Engineer: The target is an SCP-2 sterol transfer family protein from a Gammaproteobacteria bacterium: MGFKFLSDEWFAEVDKIREEAGDLEIPEQLADLKLNLVITEAPQGDAQMLMNGGNIEKGNDPDCATTLTVPYDLAKKLFIDGDNQAAMQGFMSGQIKVDGDMSKLMSMQTVQPSDKQQELQEKIRSMTEA

The starting nanobody binder, numbered sequentially, is: QVQLQESGGGLVQAGGSLRLSCAASGTLAKDNVMGWYRQAPGKERELVAGITSGGTTRYADSVKGRFTISRDNAKNTVYLQMNSLKPEDTAVYYCAVIDFPRLPGFRMLFYWGQGTQVTVSS

Computed backbone of the complex, before any changes:
């Protein structure tokens, strides 16, 4: 099984995996990009996260120009399951809300993560409860 | 990798019509959205209309009933028919493709055209 997405135990396991990974070789173009994430309707309440250089951290950065708001079930499909159909449907239905500077989101989305970042994402996916 | 070429912008009187088109070159993922965003001076870029490869559409509330989006999948070309134009529709219109590739993690890859000016005179 695994850890429930966004539970305290899940975040603790993410921290362990991130620490063990060491240098992620983050692409230069991605390293300075930040995106606030707000996940609504989570079982434990709304969650605030920061995508920083392509990595997910707990909490929002008040200086970040862009916030992406996504409901819990959709966020799990997007960030854990990699469900492209759900991403497109969520975008088309308005469930994925973008507030602030759209250009920051565009910049982040055009950069491919390193091989090490992809390995980290896979470890997180494999330990996350389906 | 994906290049976008818009056409059809220009100056038009209020109440008039314009038709924008945009051809995408390069390889698109199977699941994609083609659409149009617009940006007026001093405002953020906003979605006007989008259409999936399967034909599902979305419109901004401000253009519903006046604008119609369509696409030709064989040509990877998206069209925006703009009727009953208002001065408030004046903006640079950007063609967009949003690709949803089958890669680990969340990916929405945005490709943008250079933009075409639409000016609606009163």
């Amino acid at each position: 099984m695994g850890f429930k997405f966004l539970s305290d135990e899940w975040f603790a396991e993410v921290d362990k995996i991130r620490e063990e990974a060491g240098d992620l070789e983050i692409p230069e173009q991605l390293a300075d990009l930040k995106l606030n994430l707000v996940i609504t309707e989570a079982p434990q309440g709304d969650a605030q996260m920061l995508m920083n250089g392509g990595n997910i951290e707990k909490g929002n950065d008040p200086d970040c120009a862009t916030t992406l708001t996504v409901p819990y079930d959709l966020a799990k499909k997007l960030f854990i399951d990699g469900d492209n159909q759900a991403a497109m449907q969520g975008f088309m239905s308005g469930q994925i809300k973008v507030d602030g500077d759209m250009s920051k989101l565009m910049s982040m989305q055009t950069v491919q993560p390193s091989d090490k970042q992809q390995e980290l994402q896979e470890k997180i996916r494999s330990m996350t409860e389906a | 990798q994906v290049q976008l070429q818009e056409s059809g912008g220009g100056l038009v009187q209020a109440g008039g019509s314009l038709r924008l088109s945009c051809a995408a070159s390069g390889t698109l993922a199977k699941d994609n959205v083609m659409g149009w965003y617009r940006q007026a001076p001093g405002k953020e870029r906003e979605l006007v209309a989008g259409i999936t490869s399967g034909g599902t559409t979305r419109y901004a509330d401000s253009v519903k009933g006046r604008f119609t989006i369509s696409r030709d999948n064989a040509k990877n070309t998206v069209y925006l028919q703009m009727n009953s134009l208002k001065p408030e529709d004046t903006a640079v219109y950007y063609c967009a493709v949003i690709d949803f590739p089958r890669l680990p993690g969340f990916r929405m890859l945005f490709y943008w055209g250079q933009g075409t000016q639409v000016t609606v005179s009163s």

Analyst: All structures and outcomes here are computed predictions, with nothing measured in a lab.

Engineer: The first trial is Thr57Ile/Arg107Trp/Met108Arg/Phe110Leu. Binder Thr57 grazes target Met92, Arg107 meets target Pro113, Met108 target Phe91, Ile96 and Gln109, and Phe110 target Met102 and Met106. Would these replacements change binding?

Analyst: Yes, predicted binding is weaker, so the start remains the reference. No reliable pose emerges. Putting a charge beside target Phe91 may hurt, but no replacement is isolated.

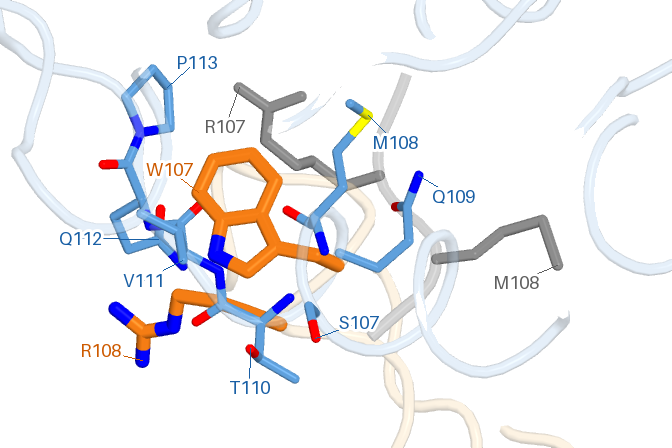
Arg107Trp/Met108Arg overlaid on the earlier pose near target Gln109 and Pro113, with old side chains gray, new ones orange and target residues blue. Only one of the repeated predictions is pictured each time, with dashes for its possible hydrogen bonds; a bond that most other predictions lack is treated as absent in the text.

Engineer: Binder Thr52 rests on target Met88 and Met92, and Ile98 on target Phe91. Tighter or looser after Thr52Tyr/Ile98Met?

Analyst: Looser, by prediction. The binder's placement is uncertain, though tyrosine may be too bulky beside the methionines.

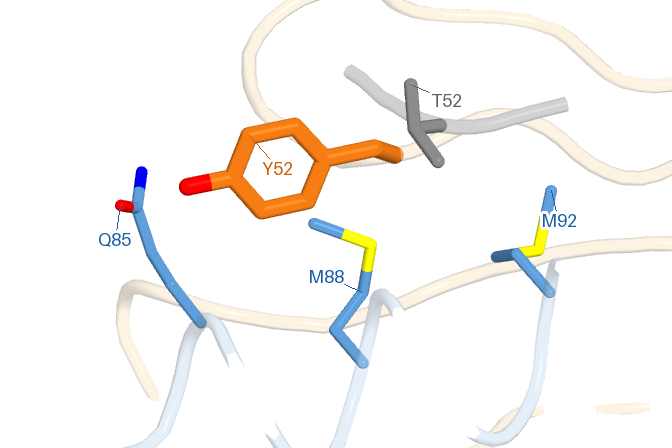
Thr52Tyr beside target Met88 and Met92.

Engineer: Binder Phe100 contacts target Asn84, Ala87 and Met88, and Phe106 target Leu78 and Phe79. Should I expect Phe100His/Phe106Ile to boost binding?

Analyst: No, expect a decline. Without a dependable pose, I can only suggest that these largely nonpolar patches prefer phenyl rings.

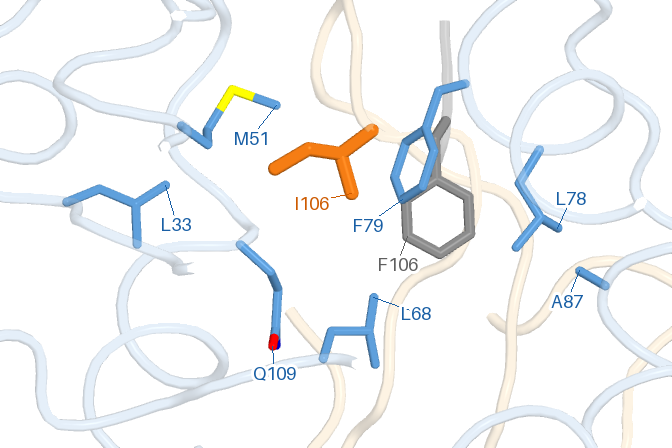
Phe106Ile near target Leu78 and Phe79.

Engineer: Binder Asp31 touches target Met88, and Phe110 target Met102 and Met106. Is binding stronger or weaker with Asp31Tyr/Phe110Tyr?

Analyst: Stronger in the prediction, making this the reference. Tyr31 adds target Asn84 and Gln85, and Tyr110 adds target Leu105. Broader aromatic packing probably helps, though either replacement could be responsible.

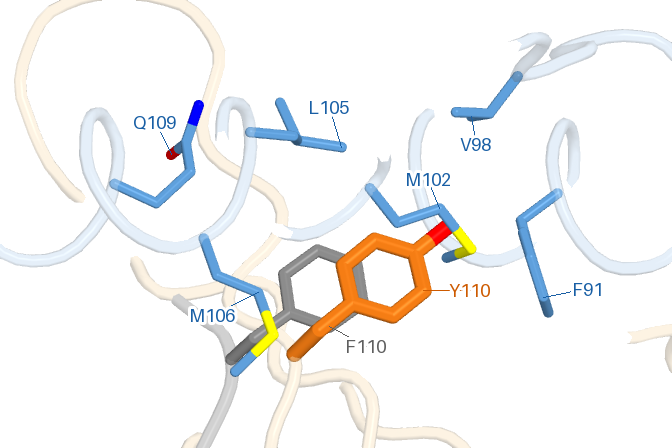
Phe110Tyr with target Met102, Leu105 and Met106.

Engineer: Binder Val33 sits against target Phe91 and Met92, and Leu109 against target Gln109. Evaluate the effect of Val33Gln/Leu109Val on affinity.

Analyst: Predicted affinity falls sharply, and the pose is unresolved. Glutamine's polar amide may suit that greasy patch poorly, or valine may reach less far than leucine.

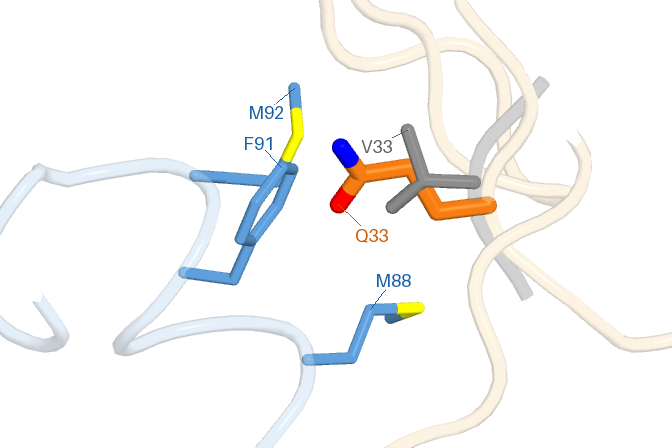
Val33Gln overlaid on the earlier pose near target Phe91 and Met92.

Engineer: Binder Thr52 lies on target Met88 and Met92, while Arg102 skims target Asn84. Would Thr52Val/Arg102Asn bind differently from the reference?

Analyst: Yes, more strongly as modelled, and both carry forward. Val52 keeps both methionine contacts, while Asn102 and the binder's Pro101 backbone hydrogen-bond to target Asn84. Those bonds may help, as may trading a hydroxyl for a methyl beside the methionines.

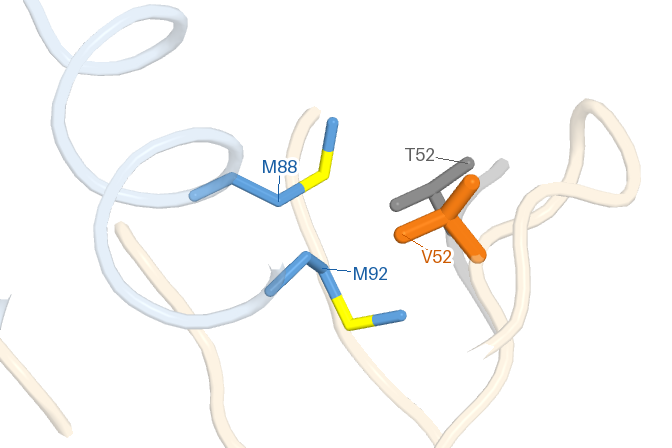
Thr52Val against target Met88 and Met92.

Engineer: Next is Thr56Leu/Leu103Phe/Gly105Pro/Arg107Ile. Binder Thr56 brushes target Met92, Leu103 meets target Thr110, Gly105 has no lasting partner, and Arg107 hydrogen-bonds to target Val111's backbone. Tighter or looser?

Analyst: Tighter, by prediction, giving a new reference. Leu56 packs against target Met92, Phe103 against target Leu30 and Val111 through Pro113, Pro105 against target Met51 and Phe79, and Ile107 against target Leu33. Together they plausibly bury more nonpolar surface.

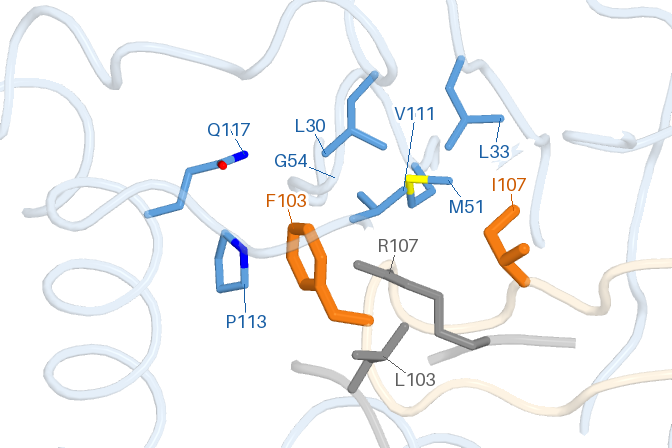
Leu103Phe/Arg107Ile near target Leu30, Leu33 and Pro113.

Engineer: Binder Val52 touches target Met88 and Met92, and Ile98 target Phe91. Should I expect a boost from Val52Ile/Ile98Leu?

Analyst: No, expect a decline. Both keep the same partners, so the contacts don't explain it.

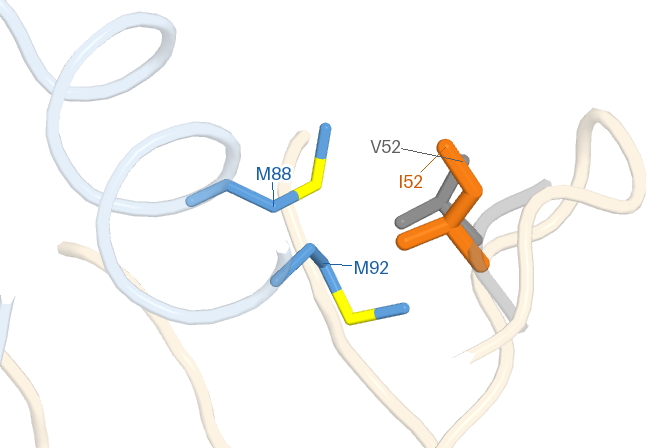
Val52Ile beside target Met88 and Met92.

Engineer: Binder Phe103 covers target Leu30 and Val111 through Pro113, and Pro105 target Met51 and Phe79. Stronger or weaker on reverting with Phe103Leu/Pro105Gly?

Analyst: Weaker, as computed. Leu103 only grazes target Pro113, and Gly105 hardly reaches target Met51, Gly54 and Phe79. Lost packing and a floppier CDR3 loop could both contribute.

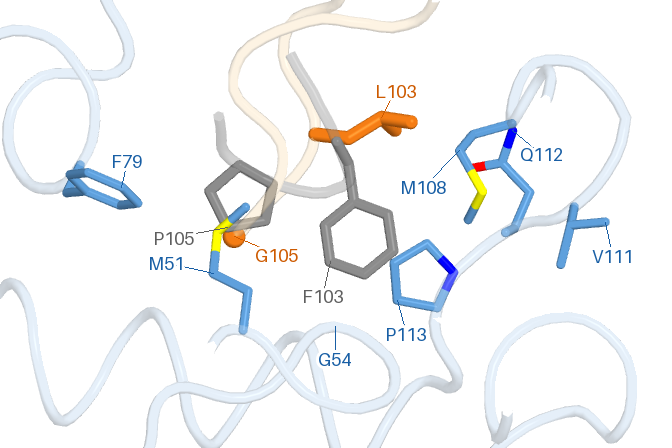
Phe103Leu/Pro105Gly near target Met51, Phe79 and Pro113.

Engineer: How does Phe103Gln alone affect affinity, taking that ring off target Leu30 and Val111 through Pro113?

Analyst: Predicted affinity decreases. Gln103 retains target Gln112 and Pro113 but loses Leu30 and Val111, suggesting that a large nonpolar ring spans this patch better.

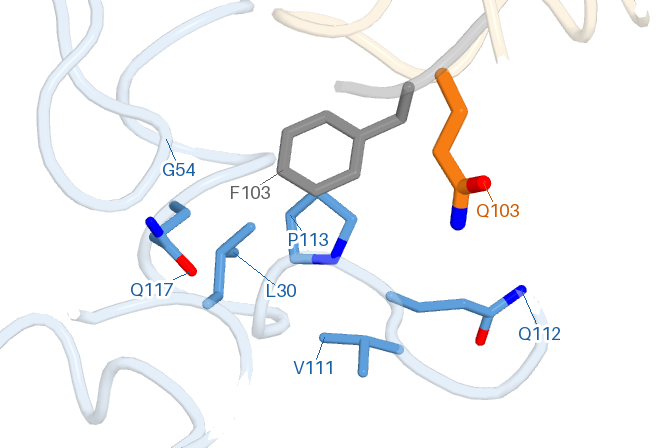
Phe103Gln with target Leu30, Gln112 and Pro113.

Engineer: Binder Phe103 has those same partners in the reference, and Tyr110 leans on target Met102. Would Phe103Thr/Tyr110Thr bind any differently?

Analyst: Yes, far more weakly in the prediction. Thr103 just brushes target Gln112 and Pro113, while Thr110 exchanges its packing for a backbone hydrogen bond to target Gln109. Threonines are probably too small to stand in for the rings.

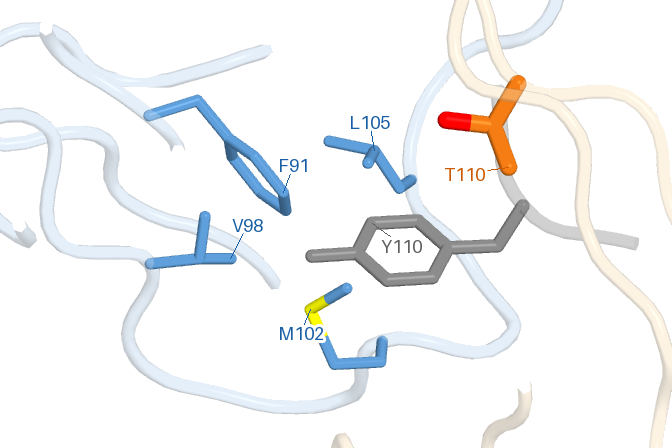
Tyr110Thr near target Met102 and Leu105.

Engineer: Binder Asp99 makes no consistent target contact. Tighter or looser after Asp99Gln?

Analyst: Tighter, as modelled, so this becomes the reference. Gln99 also lacks a steady partner, but binder Met108 gains contact with target Phe91. Direct contacts don't explain the gain; removing the charge might act through the loop's shape.

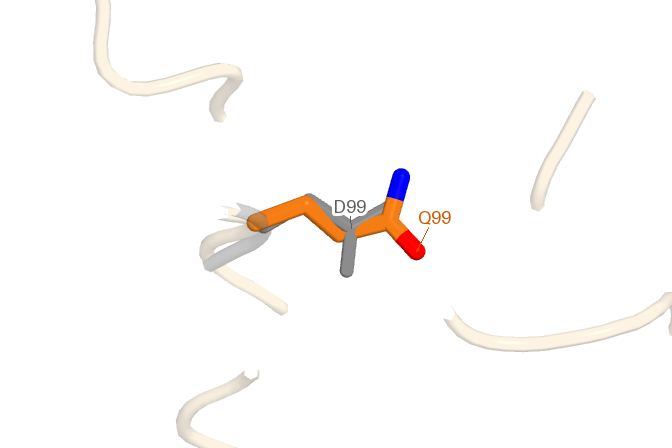
Asp99Gln, with no target residue near enough to draw.

Engineer: Binder Pro104 nestles against target Leu30, Leu33, Met51 and Met108, and Ile107 against target Leu33 and Met51. Should Pro104Phe/Ile107Leu boost binding?

Analyst: No, a decline is predicted. Phe104 meets target Leu30, Gly54 and Pro113, and Leu107 keeps only target Leu33. Binder Phe103 and Phe106 also lose contacts, so the loop may fit less snugly.

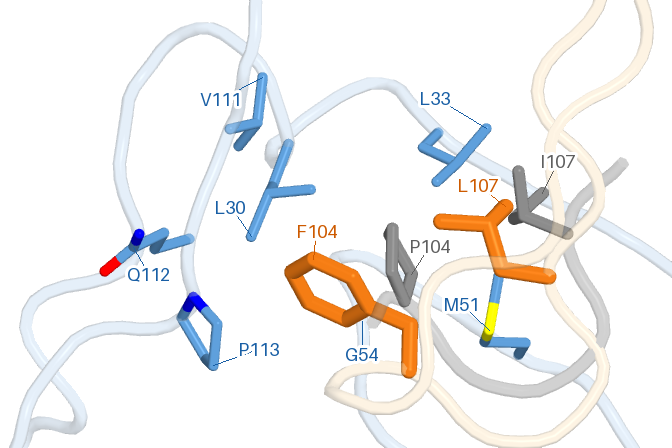
Pro104Phe/Ile107Leu near target Leu30, Leu33 and Met51.

Engineer: Consider Tyr31Arg/Val33Arg/Ile98Gln/Asn102Gly. Binder Tyr31 touches target Asn84, Gln85 and Met88, Val33 target Phe91 and Met92, Ile98 target Phe91, and Asn102 target Asn84. Stronger or weaker?

Analyst: Much weaker, by prediction, with no trustworthy pose. Charged and polar groups likely suit the hydrophobic helix face poorly, though no single replacement can be blamed.

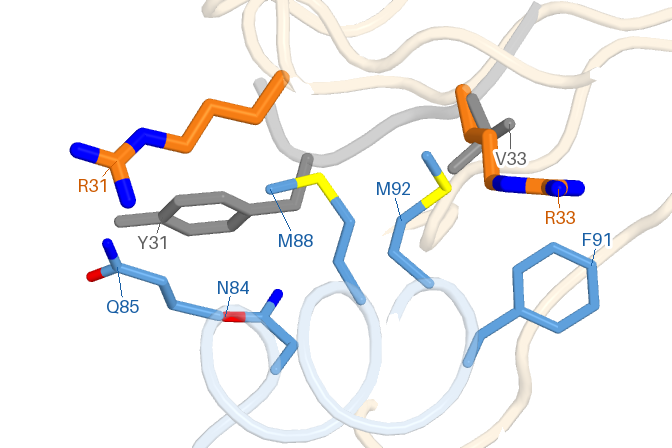
Tyr31Arg/Val33Arg overlaid on the earlier pose near target Met88, Phe91 and Met92.

Engineer: Binder Arg58 hydrogen-bonds to target Phe91's backbone and lies along target Met92. Evaluate Arg58Ser's effect on affinity.

Analyst: Predicted affinity drops steeply, and the binder cannot be placed reliably. Serine is presumably too short to supply either interaction.

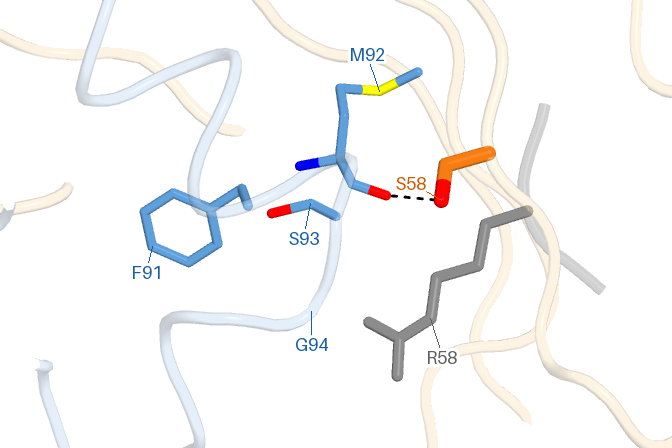
Arg58Ser near target Phe91 and Met92.

Engineer: Which design is best overall?

Analyst: The one carrying Asp31Tyr/Thr52Val/Thr56Leu/Asp99Gln/Arg102Asn/Leu103Phe/Gly105Pro/Arg107Ile/Phe110Tyr. It has a confidently modelled interface and far stronger predicted binding than the start: QVQLQESGGGLVQAGGSLRLSCAASGTLAKYNVMGWYRQAPGKERELVAGIVSGGLTRYADSVKGRFTISRDNAKNTVYLQMNSLKPEDTAVYYCAVIQFPNFPPFIMLYYWGQGTQVTVSS

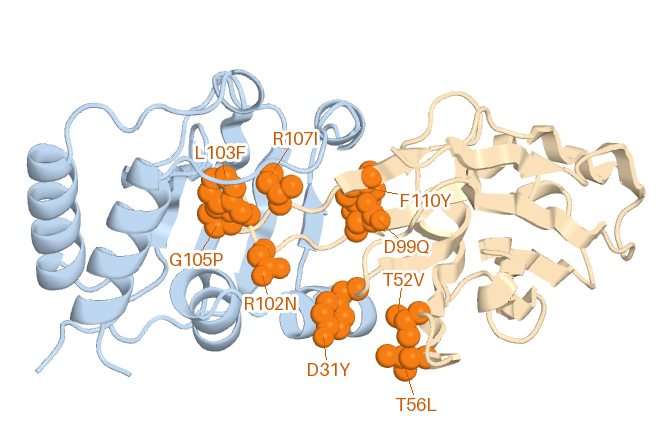
The final complex, with the target pale blue, the binder pale orange and changed side chains as orange spheres.

Engineer: What does this target want from a binder?

Analyst: The predictions favor closely fitted hydrophobic packing with a few polar anchors. Against the target helix bearing Met88, Phe91 and Met92, they favor aromatic binder residues at 31 and 100, branched aliphatic ones at 33, 52, 56 and 98, and Arg58 reaching the backbone. Binder Asn102 offers target Asn84 a polar neighbor.

In CDR3, they favor a ring at 103, compact prolines at 104 and 105, Ile107, and Phe106 among nonpolar residues including target Leu68, Leu78 and Phe79. Binder Tyr110 covers target Met102, and glutamine is preferred to aspartate at binder position 99.

Only binder positions 58, 99 and 103 are tested singly; the other preferences are inferred from grouped replacements and contacts. The predictions argue against shortening Arg58, removing the CDR3 rings, putting polar or charged groups at 33 and 98, or enlarging Val52 and Pro104, where extra hydrophobic bulk appears not to help.